The target was a DNA-binding ferritin-like protein (Dps family) from Actinomycetes, or possibly one domain of it.

Target sequence: MNNLLNRLVGDKKAWKRMEARAAELPADYRTVYSEMKSYMWRFTAGDGMDIVAILRDVLDLFETEAAAGRPVVEVTGTDLAAFCDAWLPEQHDAYRDKLRANLNEVAQKLS

Starting minibinder: SNDERLLRAVKELKRRAKKALETGNYTKSDLEELKFEHSHASQFWIMGMDSEEALMIIDEIDNIIEKIEAQ

Computed backbone of the complex, before any changes:
Amino acid sequence: MNNLLNRLVGDKKAWKRMEARAAELPADYRTVYSEMKSYMWRFTAGDGMDIVAILRDVLDLFETEAAAGRPVVEVTGTDLAAFCDAWLPEQHDAYRDKLRANLNEVAQKLS
Amino acid sequence: SNDERLLRAVKELKRRAKKALETGNYTKSDLEELKFEHSHASQFWIMGMDSEEALMIIDEIDNIIEKIEAQ
């Protein structure tokens, strides 16, 4: 059986479980996580990038920090685009700069 | 619908990948773009689409890309 097919079906199941976990986050974390998903979706990496896996790691971090009572902006900082970019391969283009500015406006509204 | 758009996109991507394999007429940049679009379609399917037809085409594209890389 083709390993990719099994992996994609498994990843979809894992994705659905991740969405259920994210729904249980405090409101500020839910807002940031949702905006990170939208931001990161607009990027793809070639063979090595797995946005689902990246978001799983982000969700693990957010659950830990939320349980410790930290406000989300203390975890991400006010430059939310820089926080997101640190999880992604480095890319340099004007389109990314515009997306970063939009994302940081969300963090300012939360702080 | 997004399932219909994904299905059309992966059918076109498969056509491009098959042509590259069959002709050998592609650059390294063409191959990187095929891989990019394939990864994007795969993750799009994971995050919200239900089309089994699109899933099977995504799998076929993976096999074609493997063959291209084996050349």
């Amino acid at each position: 059986m083709n390993n990719l097919l099994n992996r994609l079906v498994g990843d979809k199941k894992a994705w659905k479980r991740m969405e259920a976990r994210a729904a249980e986050l405090p409101a500020d974390y839910r807002t940031v996580y949702s905006e990170m998903k939208s931001y990161m979706w607009r990027f793809t990496a070639g063979d090595g990038m797995d946005i689902v896996a990246i978001l799983r790691d982000v969700l693990d971090l957010f659950e830990t920090e939320a349980a410790a009572g930290r406000p989300v902006v203390e975890v991400t900082g006010t430059d939310l685009a820089a926080f997101c970019d640190a999880w992604l391969p480095e890319q340099h283009d004007a389109y990314r700069d515009k997306l970063r500015a939009n994302l940081n406006e969300v963090a300012q509204k939360l702080s | 619908s997004n399932d219909e758009r994904l299905l059309r996109a992966v059918k076109e991507l498969k056509r491009r990948a098959k042509k590259a394999l069959e002709t050998g007429n592609y650059t390294k940049s063409d191959l990187e773009e095929l891989k990019f679009e394939h990864s994007h379609a795969s993750q799009f399917w994971i995050m919200g689409m239900d089309s089994e037809e699109a899933l099977m085409i995504i799998d076929e594209i993976d096999n074609i890309i493997e063959k291209i890389e084996a050349q």

All structures and outcomes here were predicted by computer, and none was measured in an experiment.

The first candidate made the changes Ile46Glu and Leu55Trp in the binder, and predicted affinity fell sharply. In the parent, Ile46 on the second helix lay against the target's Leu8, Asp11 and Trp15, while Leu55 on the third helix met the target's Leu5 and Leu8. Glutamate may have been repelled by Asp11, or tryptophan may have been too bulky, but the candidate had no reliable binding pose to check. The starting design remained the parent.

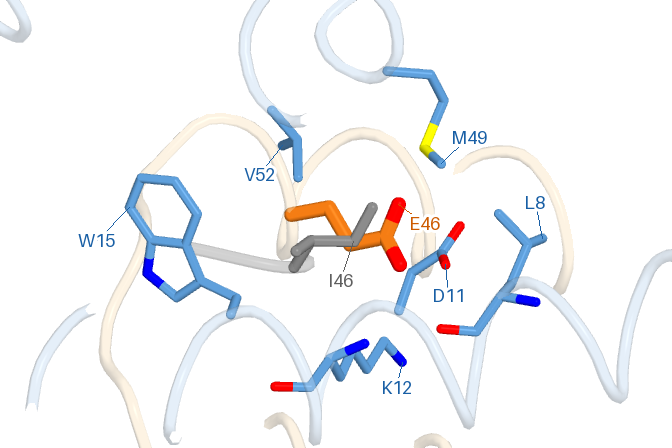
Ile46Glu is shown with the target's Leu8, Asp11, Lys12 and Trp15, with the old side chain in gray, the new one in orange and target residues in blue. Here and below, any dashes link polar atoms that lie close in one sampled model; only those that persist from model to model count as bonds in the text.

Ser42Met with Met47Val, both in the second helix, scored level with the parent. Methionine kept serine's contact with the target's Leu8 and also reached Leu4. Valine still touched the target's Trp15 and Trp41, although the backbone hydrogen bond to Trp15 disappeared. A small gain and a small loss may have cancelled, and neither change was kept.

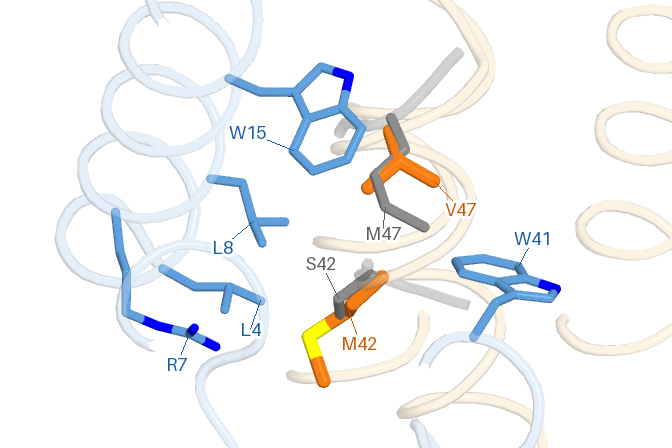
Ser42Met and Met47Val are shown with the target's Leu4, Leu8, Trp15 and Trp41.

With Phe36Leu and Met47Ala, predicted binding was essentially unchanged. Phe36, in the second helix, had rested against the target's Thr44, whereas leucine only grazed its Ala45, and the binder's His40 lost contact with the target's Trp41. Yet alanine at 47 preserved the contacts with both target tryptophans and the backbone hydrogen bond, suggesting that a long side chain was unnecessary there. The parent stayed.

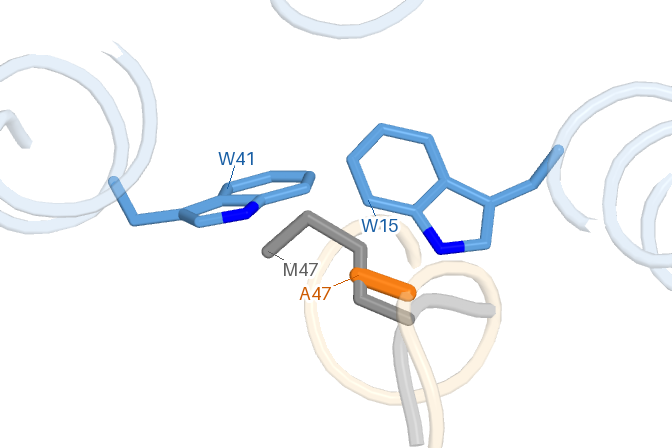
Met47Ala is shown with the target's Trp15 and Trp41.

The next candidate, Phe44Met with Asp59Ser, left predicted affinity about where it was. Methionine took over the phenyl ring's contact with the target's Trp41, so position 44 in the second helix apparently did not need an aromatic residue. On the third helix, serine touched the target's Leu5 as aspartate had. A salt bridge also appeared between the binder's loop residue Asp50 and the target's Lys12, without evident benefit. Both changes were dropped.

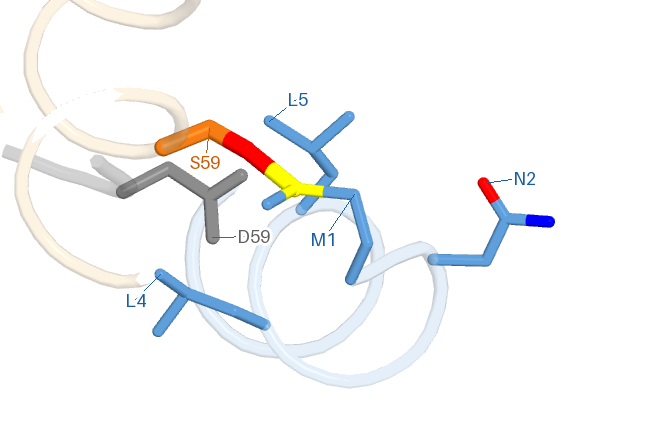
Asp59Ser is shown with the target's Asn2, Leu4 and Leu5.

Ile58Val and Asp62Phe, on the third helix, together scored much like the parent and were not retained. Valine, like isoleucine, only brushed the target's Leu4 and Leu8. Phenylalanine replaced aspartate against Leu4, a seemingly better chemical match that brought no net gain. Elsewhere in the binder, Asp50 again paired with the target's Lys12, while Ser42 lost touch with the target's Leu8.

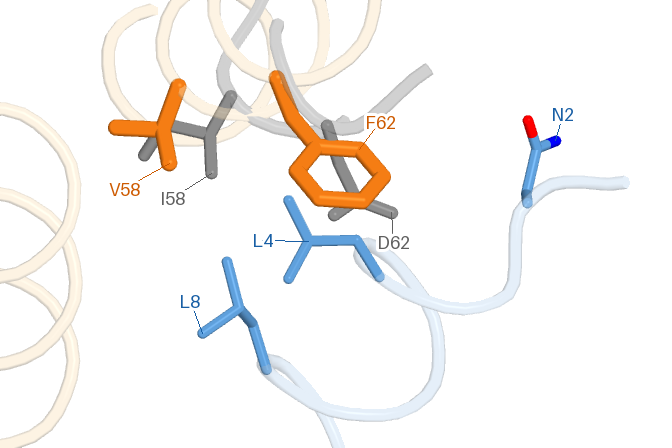
Ile58Val and Asp62Phe are shown with the target's Asn2, Leu4 and Leu8.

For Lys35Arg with Ile58Phe, predicted binding was weaker. Lys35, in the second helix, had formed a salt bridge with the target's Asp47, but arginine found no lasting partner despite its equal charge. Phenylalanine made fuller contact with the target's Leu8 than isoleucine had, and the binder's Asp50 bridge reappeared. Losing the lysine's bridge may have outweighed these gains, though the ring could also have fitted poorly. The parent was unchanged.

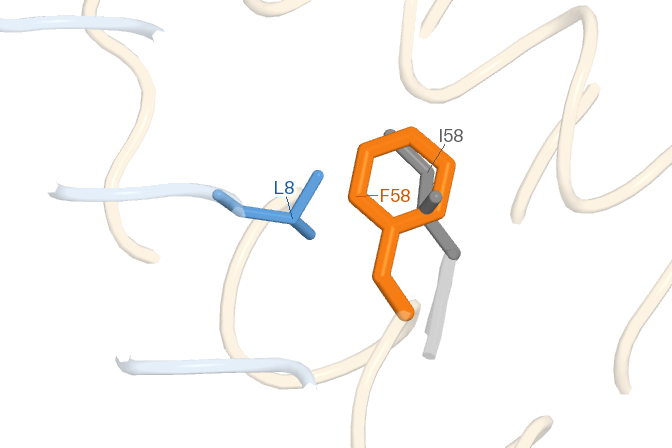
Ile58Phe is shown with the target's Leu8.

Ile46Asp combined with Asp62Ile scored far below the parent and was discarded. The model could not place this binder with confidence. Since position 62 had accepted a hydrophobic residue beside the target's Leu4 before, position 46 was the likelier cause: aspartate would bring a negative charge into the largely nonpolar site formed by the target's Leu8 and Trp15, next to its acidic Asp11.

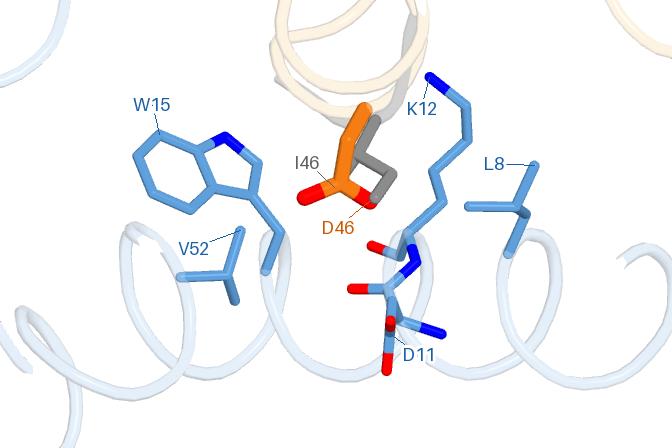
Ile46Asp, laid onto the parent's pose, is shown with the target's Leu8, Asp11, Lys12 and Trp15.

Pairing Phe44Met with Met47Arg made little difference to predicted affinity. Met44 again met the target's Trp41, and Arg47 kept the contacts with Trp15 and Trp41 and the backbone hydrogen bond. Arginine's long chain and flat charged end can both lie against aromatic rings, which may explain the tolerance. The binder's Phe36 also reached the target's Gly46, and the binder's Asp50 bridge formed, but the parent stood.

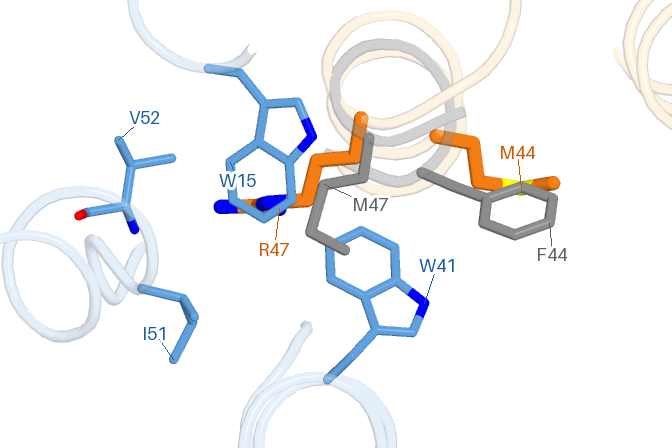
Phe44Met and Met47Arg are shown with the target's Trp15, Trp41, Ile51 and Val52.

When Phe36Arg was joined by Ser42Gln, predicted affinity rose. Arginine lay against the target's Gly46 instead of Thr44, near the acidic Asp47, where a positive charge plausibly helped. Glutamine kept serine's contact with the target's Leu8. The binder's His40 gained a hydrogen bond to the target's Thr44, its Gln43 reached the target's Asp50, and its own Asp50 paired with the target's Lys12. The benefit could not be assigned to either change alone, and this candidate became the parent.

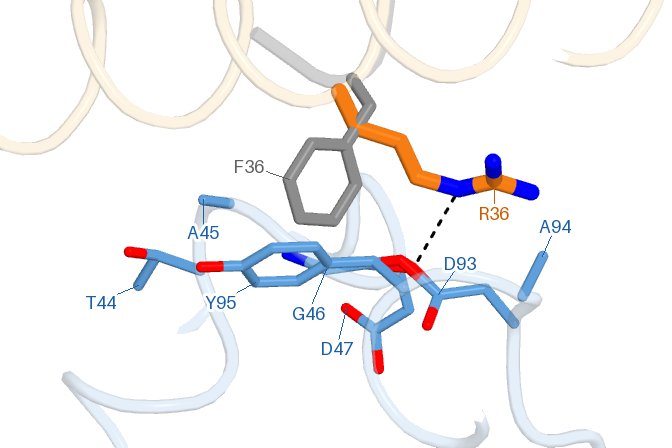
Phe36Arg is shown with the target's Thr44, Ala45, Gly46 and Asp47.

His40Trp with Ile46Glu made predicted binding much weaker, and the parent was retained. His40, in the second helix, had touched the target's Trp41 and Ala45 and hydrogen-bonded to its Thr44, an arrangement that tryptophan might disrupt. Glutamate again put an acid where isoleucine had met the target's Leu8, Asp11 and Trp15. No dependable pose emerged, but the recurring pattern pointed toward position 46.

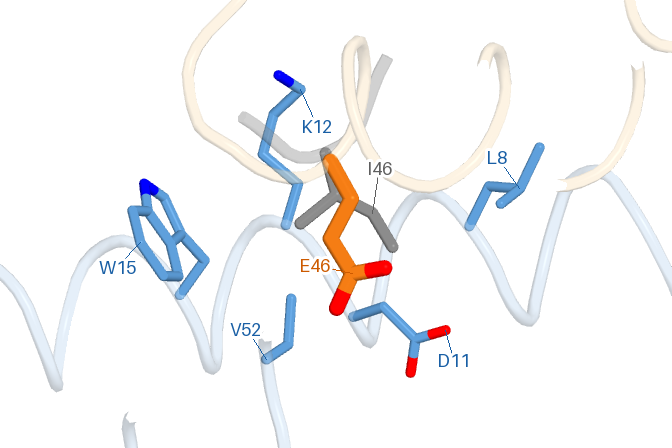
Ile46Glu is shown with the target's Leu8, Asp11, Trp15 and Val52.

The candidate carrying Phe44Ala and Gly48Met scored above the parent. Alanine still touched the target's Trp41, and methionine, at the end of the second helix, now met that ring too, whereas glycine had only skimmed the target's Lys12. Shrinking one side chain may have made room for the other, a turn away. The binder's Gln43 also reached Trp41 while losing a hydrogen bond to the backbone of the target's Met49, and the binder's Ser39 gained one to the backbone of the target's Gly48. Both changes were carried forward.

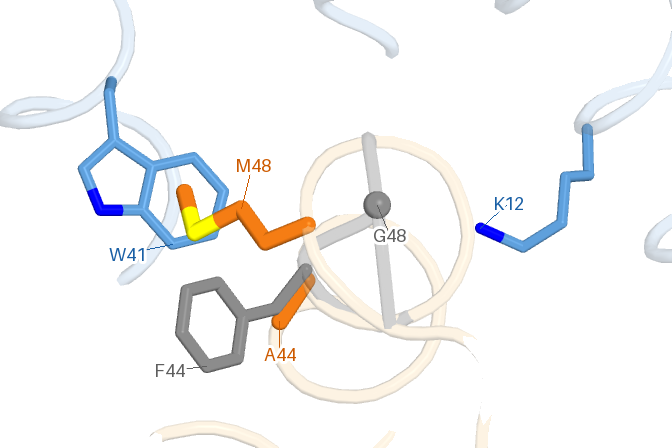
Phe44Ala and Gly48Met are shown with the target's Lys12 and Trp41.

Predicted affinity fell steeply with Ala44Arg and Met47Gln, leaving no trustworthy pose. In the parent, Ala44 sat against the target's Trp41, and Met47 spanned its Trp15, Trp41, Ile51 and Val52. Arginine may have crowded Trp41 now that the binder's Met48 was there too. Glutamine may also have suited this hydrophobic patch poorly, although position 47 had accepted arginine in an earlier parent. Neither change was adopted.

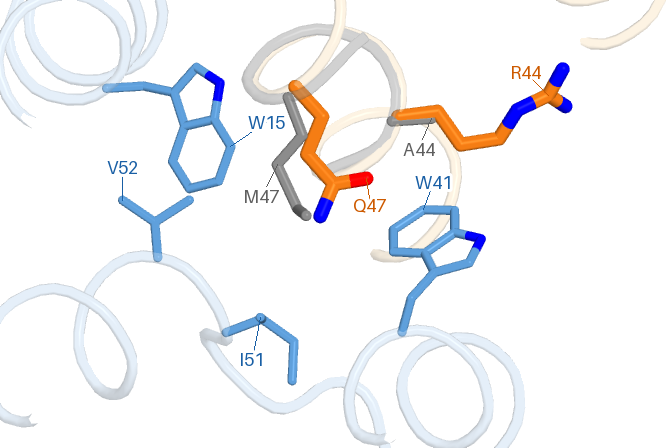
Ala44Arg and Met47Gln, laid onto the parent's pose, are shown with the target's Trp15, Trp41, Ile51 and Val52.

Ala44Thr with Met48Phe gave about the same predicted binding as the parent. Both new residues touched the target's Trp41, and threonine added a hydrogen bond to it. However, the binder's Gln43 lost contact with that ring and its Met47 with the target's Val52, perhaps offsetting the gain. The parent stayed.

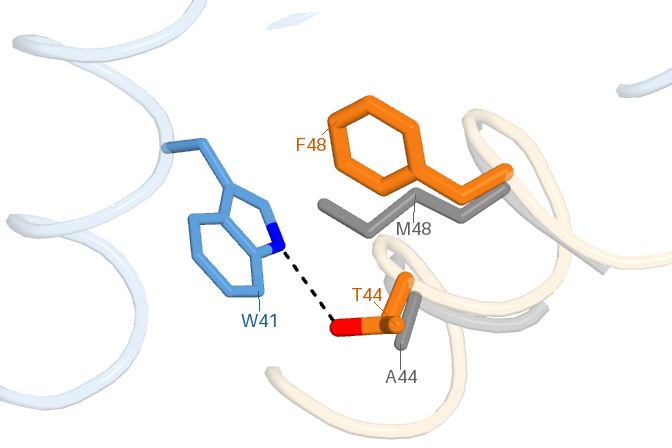
Ala44Thr and Met48Phe are shown with the target's Trp41.

A candidate with Ile46Leu and Asp50Phe scored far below the parent and was set aside. Leucine is as hydrophobic as isoleucine but branches differently, so it may have fitted badly among the target's Leu8, Asp11 and Trp15. Phenylalanine in the loop removed the charge that had paired with the target's Lys12. Without a credible pose, the two effects could not be separated.

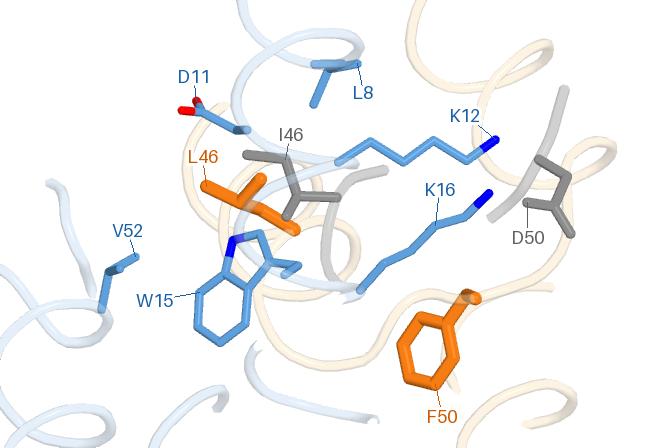
Ile46Leu and Asp50Phe are shown with the target's Leu8, Asp11, Lys12 and Trp15.

With His40Arg and Met49Tyr, predicted binding was stronger. Arginine kept histidine's contacts with the target's Trp41 and Ala45 and added a hydrogen bond to the backbone of Trp41, probably helped by its longer reach. Tyrosine, in the loop, made the same backbone hydrogen bond to the target's Lys12 as methionine, so the contacts did not reveal whether it contributed. This candidate became the parent.

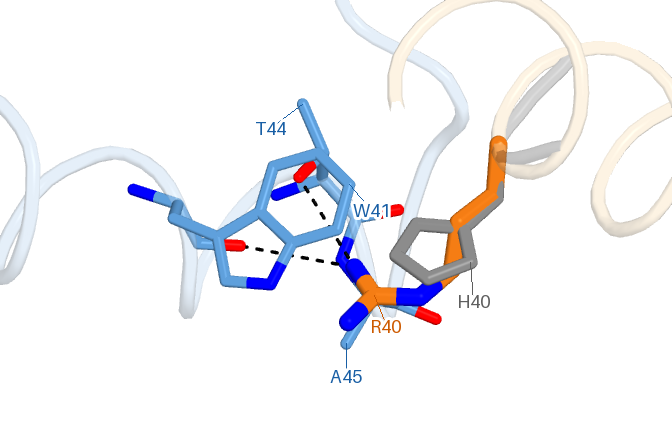
His40Arg, with the old binder laid onto the new pose, is shown with the target's Trp41, Thr44 and Ala45.

Asp59Val with Glu66Lys left predicted affinity roughly unchanged. Valine kept the contact with the target's Leu5 but gave up aspartate's hydrogen bond to its Asn2, and the binder's Met56 lost touch with Leu5. Position 66, farther along the third helix, had no consistent target partner with either charge. Neither change was kept.

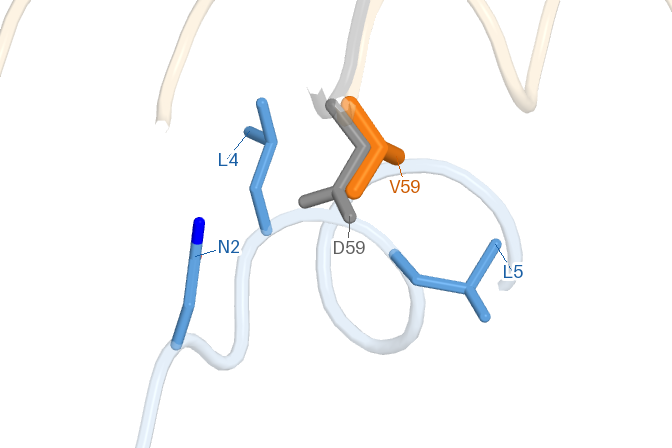
Asp59Val is shown with the target's Asn2, Leu4 and Leu5.

The best design overall therefore carried Phe36Arg, His40Arg, Ser42Gln, Phe44Ala, Gly48Met and Met49Tyr. It scored far above the starting design and had a confidently predicted interface.

Final sequence: SNDERLLRAVKELKRRAKKALETGNYTKSDLEELKREHSRAQQAWIMMYDSEEALMIIDEIDNIIEKIEAQ

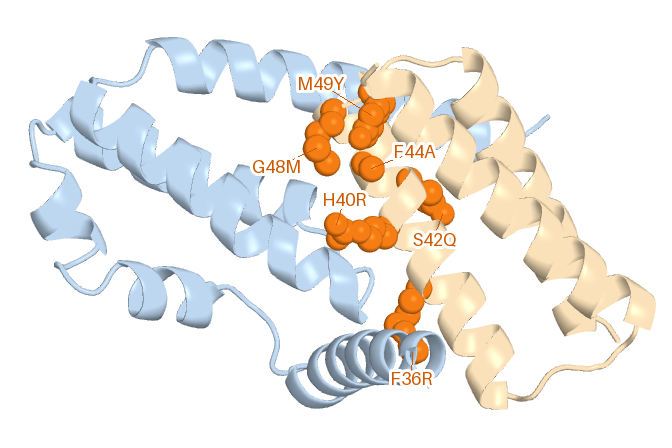
The final complex is shown with the target in pale blue, the binder in pale orange and the side chains that differ from the start as orange spheres.

The predictions favored a binder whose second helix carried most of the interface, with Trp45 against the target's Leu8, Val9 and Lys12, and Ile46 against its Leu8, Asp11 and Trp15. Isoleucine was the safest choice at 46: every candidate replacing it scored far below its parent, though always alongside another change. Around the target's Trp41, the favored combination was a small residue at binder position 44, a sizeable hydrophobic one at 48 and arginine at 40. Position 47 was fairly tolerant, with methionine covering both target tryptophans as well as Ile51 and Val52.

Polar groups were favored around this core: the binder's Arg36 near the target's Asp47, Gln42 hydrogen-bonded to the target's Arg7, Gln43 bonded to the backbone of the target's Ile51 and Val52, and Asp50 paired with the target's Lys12. The third helix covered the target's Leu4, Leu5 and Leu8 through Leu55, Met56, Asp59 and Asp62, and added hydrophobicity there brought no net benefit. The predictions argued most consistently against acids at binder position 46 and, more tentatively, against arginine at 35 or 44, tryptophan at 40 or 55, glutamine at 47 and loss of the charge at 50.